User: The target is an Actinomycetes transcription regulator PadR N-terminal domain-containing protein: MRGASTRLFLLAELASRGEAHGHELRREAALGRAEMWSEVGIGSIYSTLRRMAEEGLLRVVRSEREGAMPERTVYALTAEGRKELSVLRAAMLREVVVGTDPFDLALACSADVPVQELRDVVTDRLSTLRVRISELEHLRISAGPHLDERDHLLFEHLLIRLRADIDWHEGLFAVFERKRNND

The starting nanobody, numbered sequentially, is: QVQLVESGGGLVQPGGSLRLSCAASGSDFIVHIHGWYRQAPGKQRELVAHIVYLGGTDYADSVKGRFTISRDNAKNTVYLQMNSLKPEDTAVYYCNERLMRFGFGSNPRPEDDESWGQGTQVTVSS

This is the structural model for those sequences.
Amino acid sequence: MRGASTRLFLLAELASRGEAHGHELRREAALGRAEMWSEVGIGSIYSTLRRMAEEGLLRVVRSEREGAMPERTVYALTAEGRKELSVLRAAMLREVVVGTDPFDLALACSADVPVQELRDVVTDRLSTLRVRISELEHLRISAGPHLDERDHLLFEHLLIRLRADIDWHEGLFAVFERKRNND
Amino acid sequence: QVQLVESGGGLVQPGGSLRLSCAASGSDFIVHIHGWYRQAPGKQRELVAHIVYLGGTDYADSVKGRFTISRDNAKNTVYLQMNSLKPEDTAVYYCNERLMRFGFGSNPRPEDDESWGQGTQVTVSS
């Protein structure tokens, strides 16, 4: 998943820009919306670019050297790169992901954790989730003039997921609250 | 008009600390990415750190662990806390602001909405 997301991001960015060097692509991954709803591996950008060039998906437009500075490489898509973009995008559009949350594993193995501690954890998580949804709603409203139709849909998808997660945590808190009252 | 005003620069001994501030006015602060860049004599301007509204940050390798970027959205202000300063950190530090990119190919180039401050000098000298 993370590797496929990084490949798709790089192919799509190069298709949009025509050509770019590795530093520009890494900067876009760090600055752009991709971090909000994709799992682009920022630390693996350079190795992924090299690998895709070795696979024939990218071509090296030029390599630059400036004295003792590291070599800079400008990439562009090949015809095979454009085909791979289409294939990867089609596959990821059809893939349904049921993700895992580290919290679920921690909860599953928490039989020896005092109920009061679990209540405190859920309270802290709810506080964090409520702040996050408020921040995202504020960002969506402020960003409105800059969003196209797909951007609006992606914001709504994230907000719906957060609201569902809040609802689940509220139910979980009620379960742990009942255990305190019975004890 | 967007204005970015840096402050907090100065002369400090190696190992010392400084805190830079950048006050932004005339812009919609939360839809922009903010950053600090620096330019040493005879060198090209280089990225130091970036921050986005939702708290994501990125740092140059040379400052990671020593510098911390932060923002106060109520004051439209970005900060750079610089600790363990070294002579090689000597430079003019510039605050930068540019529009977040929300989509592929549908938005203007980020460079077209980019703004810079006038810079503040940081000198680390024994």

Advisor: Every structure and outcome here is a model prediction, not an experimental result.

User: The first step is H50A/F104Y. Binder H50, in CDR2, touches target R27 and L31; F104, in CDR3, touches target F9, A12, E13 and R33. Does the modelled complex tighten or loosen?

Advisor: It tightens, making this the baseline. A50 keeps target L31, while Y104 keeps A12 and hydrogen-bonds to E13. Binder L47 and D58 gain contacts, perhaps because alanine leaves room, but either substitution could be responsible.

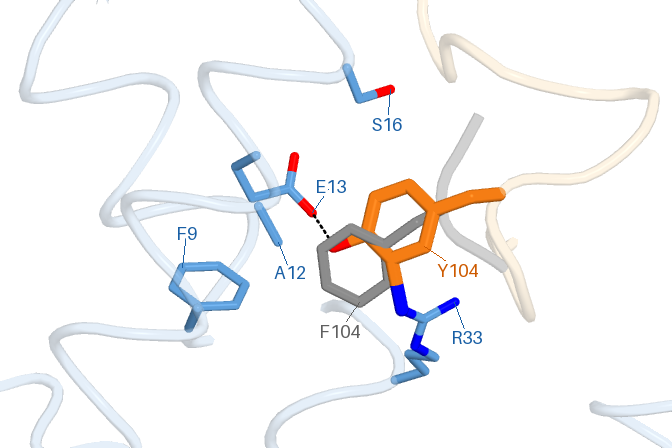
F104Y near target A12 and E13, with the old side chain gray, the new orange and target residues blue. Throughout, dashed lines are the polar contacts of just the one model drawn; the text follows the consensus of the predictions, so the two can differ.

User: A50H/L54F/Y104F reverses both and alters CDR2's L54, which lies against target E135, L136 and L139. Is predicted binding stronger or weaker?

Advisor: Weaker. F54 trades target E135 for E35, and the E13 hydrogen bond and the recent L47 and D58 gains disappear. The reversals alone might explain it.

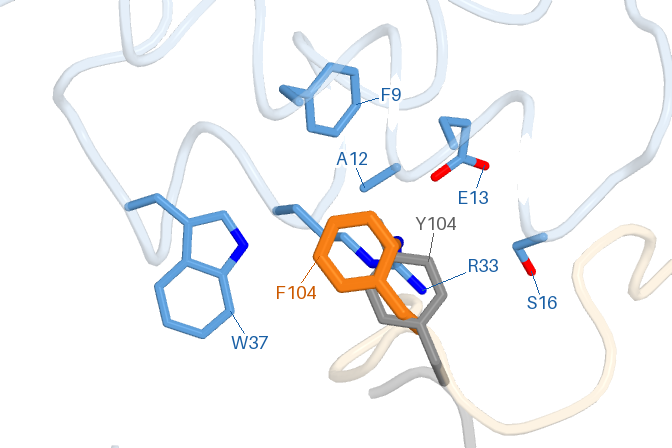
Y104F near target F9, A12 and E13.

User: Would you expect Y53R/L54Y/L99G to destabilise the complex? Binder Y53 and L54 share target L139, and CDR3's L99 rests on target H146.

Advisor: Yes, likely severely, and no reliable pose emerges. Charge beside a hydrophobic patch, extra bulk or lost leucine packing could each contribute.

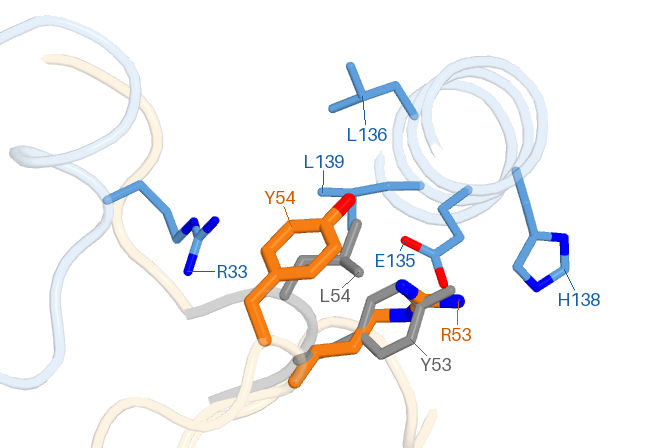
L54Y and Y53R near target E135, L136 and L139.

User: Would D28Y/Y104T outcompete the baseline? CDR1's D28 grazes target S142; Y104 touches target A12 and E13.

Advisor: No, it is predicted to lose. Y28 only skims the target, and T104 contacts F9 instead. Threonine probably covers too little of the ring's footprint.

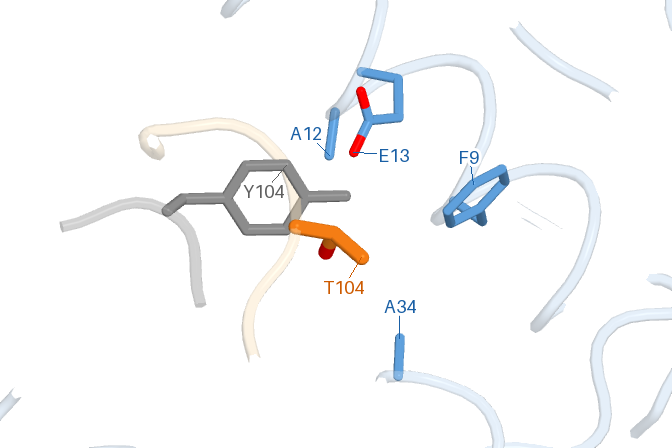
Y104T near target F9, A12 and E13, with the old binder overlaid on the new pose.

User: In I30V/M100Q/P108D, CDR1's I30 touches target H138 and S142, while CDR3's M100 and P108 have no lasting contacts. Is the modelled complex tighter or looser?

Advisor: Tighter, so all three enter the baseline. V30 sits against target L139 and S142, Q100 hydrogen-bonds to the target's L31 backbone, and D108 stays free. Binder Y53 also bonds to H138. The added hydrogen bonds may help, though no substitution is isolated.

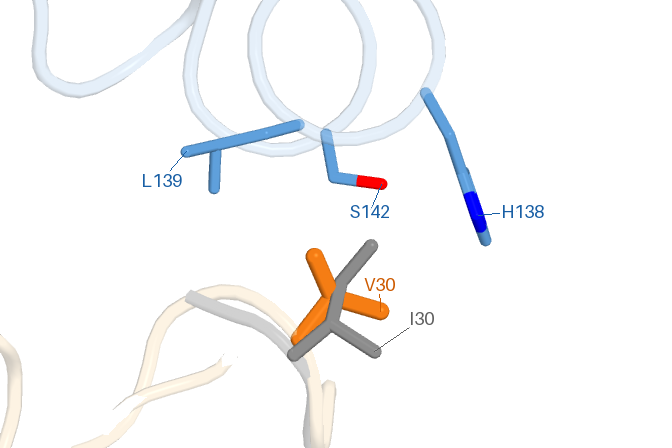
I30V near target H138, L139 and S142.

User: Y53F/Y104F removes two hydroxyls. Y53 touches target E135 and L139 and bonds to H138; Y104 now simply rests on A12 and E13. Is predicted binding stronger or weaker?

Advisor: Neither; it is comparable, and the baseline stays. Both phenylalanines keep the packing, suggesting that the rings matter more than the hydroxyls.

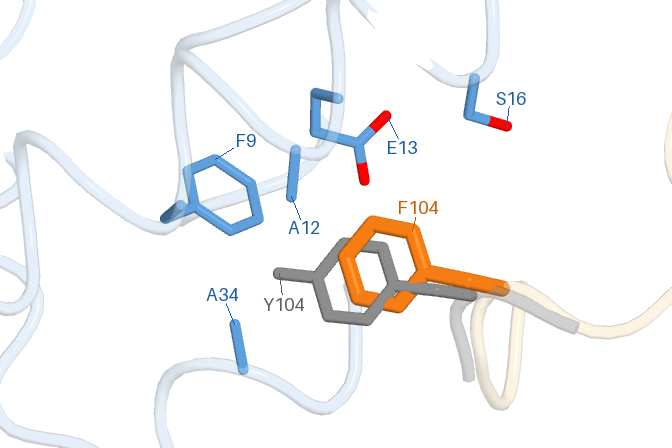
Y104F near target A12, E13 and S16.

User: Would F102Y/D108L destabilise the complex? CDR3's F102 nestles among target R33, L139, A143, H146 and L147; D108 has no steady partner.

Advisor: Yes, it likely would. Y102 hydrogen-bonds to target R33 but loses L139, and L108 finds no partner. A hydroxyl may suit this largely nonpolar pocket poorly, or an exposed leucine may cost something.

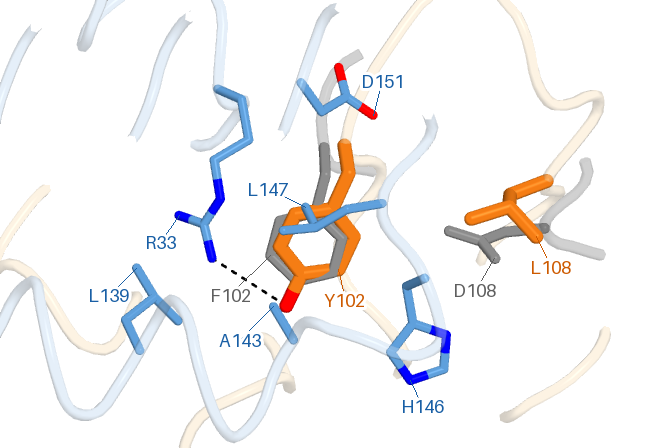
F102Y and D108L, with target R33, L139, A143 and L147.

User: Would I51Q/R101V/G103S outcompete the baseline? CDR3's R101 forms salt bridges with target E13 and E28. Binder I51 brushes target L31, and G103 brushes R33 and D151.

Advisor: No, it would plausibly lose. The pose shifts: V101 meets target A143 and L147, S103 bonds to E28 and G32, and Q51 remains marginal. These contacts apparently cannot replace the salt bridges.

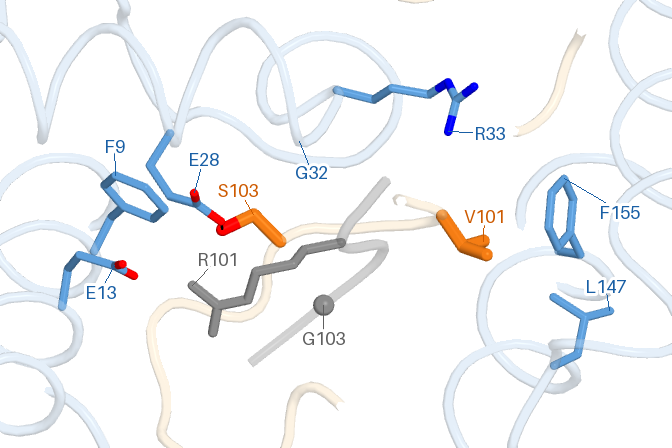
R101V and G103S near target E13, E28 and G32, with the old binder overlaid on the new pose.

User: Does L99F/G103D/Y104K tighten or loosen the modelled complex? L99 touches target H146, G103 skims R33 and D151, and Y104 covers A12 and E13.

Advisor: It loosens greatly. F99 retains target H146, but D103 and K104 hardly engage. Lysine forms no salt bridge with E13, so losing the ring probably goes uncompensated.

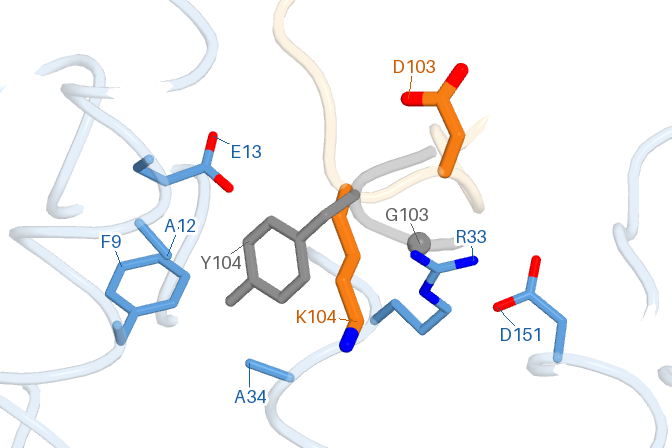
Y104K and G103D near target E13, R33 and D151.

User: L99E/F102G alters the two binder residues packed against target H146, with F102 also reaching A143 and L147. Is predicted binding stronger or weaker?

Advisor: Far weaker, with no dependable placement. Glycine presumably empties the pocket, while glutamate puts charge where leucine packed.

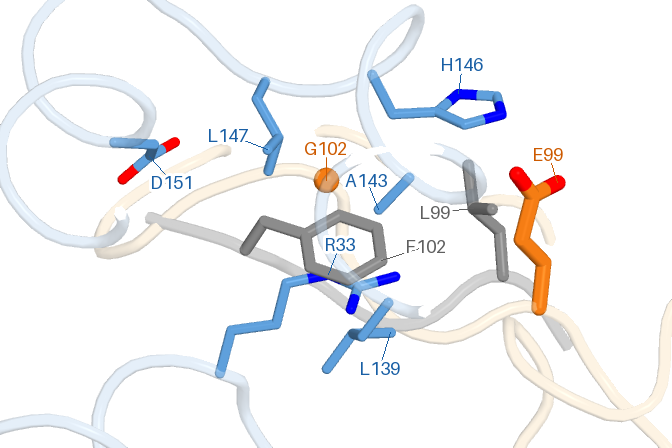
F102G and L99E near target A143, H146 and L147.

User: Would you expect Q100Y/R101Y to destabilise the complex? Q100 bonds to the target's L31 backbone, and R101 pairs with E13 and E28.

Advisor: Yes, that is the prediction. Y100 leans on target L31 and Y101 on L139. The hydrogen bond and salt bridges vanish, and ring packing seems a poor replacement.

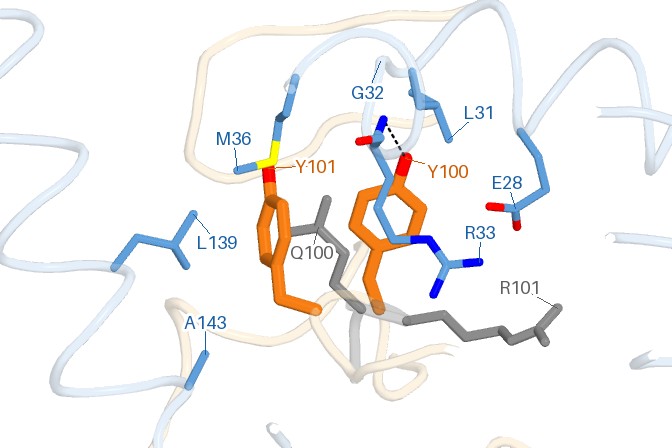
R101Y and Q100Y near target E28, L31 and L139.

User: Would Y104L/D108N outcompete the baseline? Y104 lies on target A12 and E13, while D108 is unengaged.

Advisor: No, it is predicted to lose badly. L104 keeps only target E13, and N108 grazes H146. This fits a preference for a ring at 104, though the small contact changes hardly explain so large a drop.

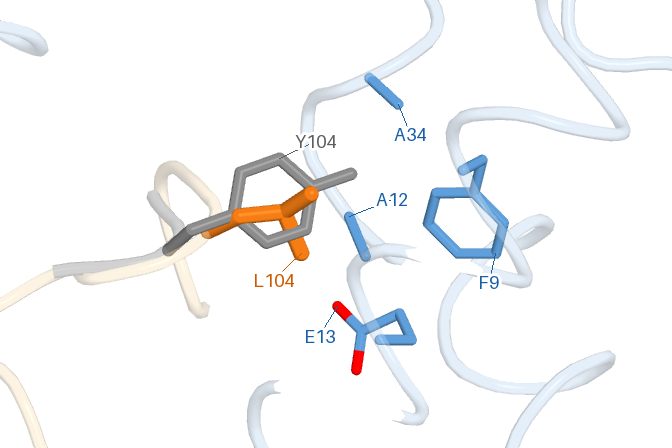
Y104L near target F9, A12 and E13.

User: In A50L/Q100E/F102W, A50 touches target L31, Q100 bonds to its backbone, and F102 fills the pocket by L147. Does the modelled complex tighten or loosen?

Advisor: It loosens. L50 adds target R27, E100 swaps the backbone bond for an R33 salt bridge, and W102 keeps the same neighbours. The contacts give no clear cause; crowding is possible.

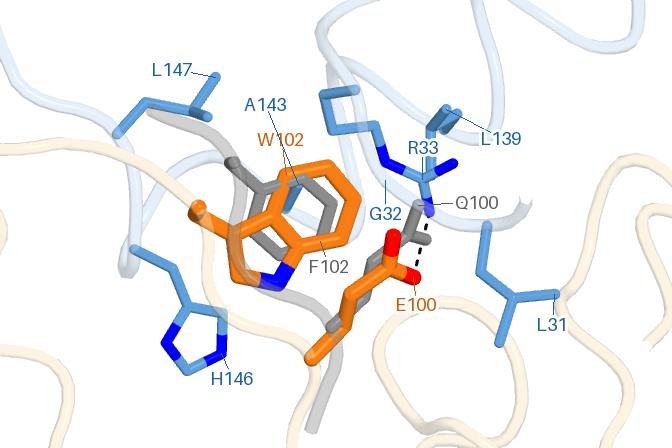
F102W and Q100E near target L31, R33 and L147.

User: With G56N/D108P, is predicted binding stronger or weaker? CDR2's G56 skims target A30, L31 and E35; D108 has no lasting contact.

Advisor: Stronger, and it becomes the baseline. N56 packs against and hydrogen-bonds to target E35, while the restored P108 brushes S16 and R17. Binder R98 gains a salt bridge to E28. The new amide may help, as may proline stiffening CDR3.

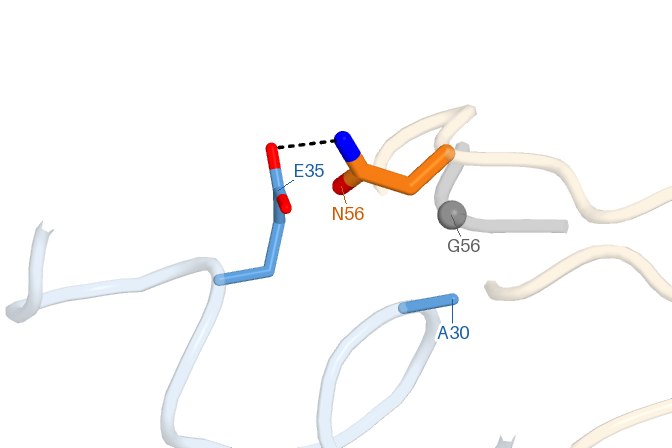
G56N near target A30 and E35.

User: Would V31H/L99N/Y104F destabilise the complex? CDR1's V31 touches target S142 and A143, and L99 touches H146. Y104 now covers target A12, S16 and R33, hydrogen-bonding to R33.

Advisor: Yes, likely by a lot, leaving no trustworthy pose. Y104F was tolerated alongside Y53F, so the polar replacements for V31 and L99 are the likelier cause.

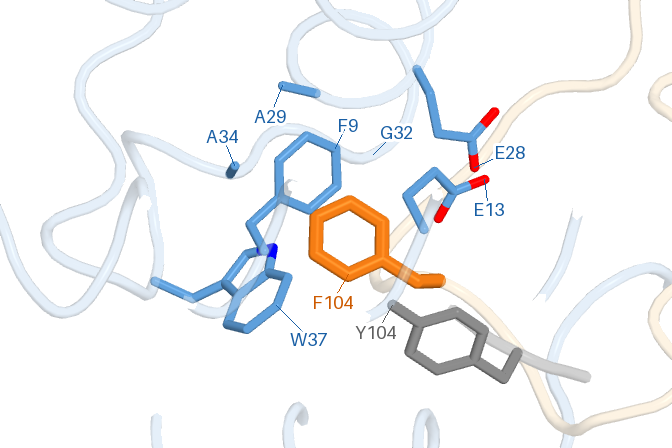
Y104F near target E13, E28 and G32.

User: Which design is best overall, and what does this target want?

Advisor: The G56N/D108P baseline, predicted to bind far better than the start, with a confidently modelled interface. It carries I30V/H50A/G56N/M100Q/F104Y: QVQLVESGGGLVQPGGSLRLSCAASGSDFVVHIHGWYRQAPGKQRELVAAIVYLGNTDYADSVKGRFTISRDNAKNTVYLQMNSLKPEDTAVYYCNERLQRFGYGSNPRPEDDESWGQGTQVTVSS

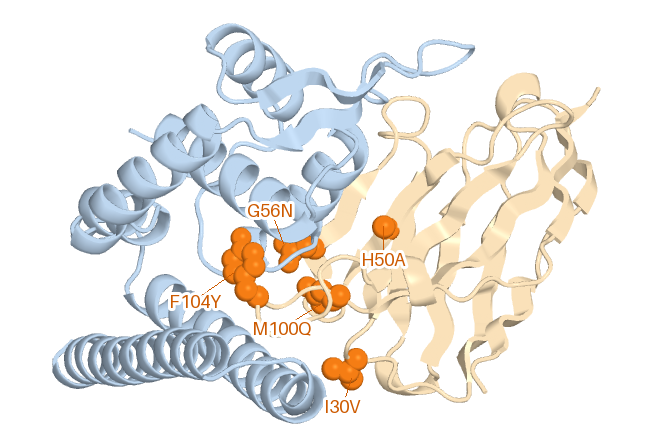
The final complex, with the target pale blue, the binder pale orange and side chains differing from the start as orange spheres.

The predictions favor nonpolar packing along target L139 to L147, from binder V30, V31, Y53, L54, L99 and F102. Positions 53 and 104 appear to want rings, with tyrosine and phenylalanine comparable, and position 50 a small side chain beside target L31.

Around that packing, they favor matched polar partners: binder R101 with target E13, R98 with E28, D58 with R26, Q100 with the L31 backbone, and N56 with E35.

They disfavor replacing binder L99, F102 or R101, losing the ring at 104, and adding bulk at 50 or 54. Every step combines substitutions, so these preferences remain inferences.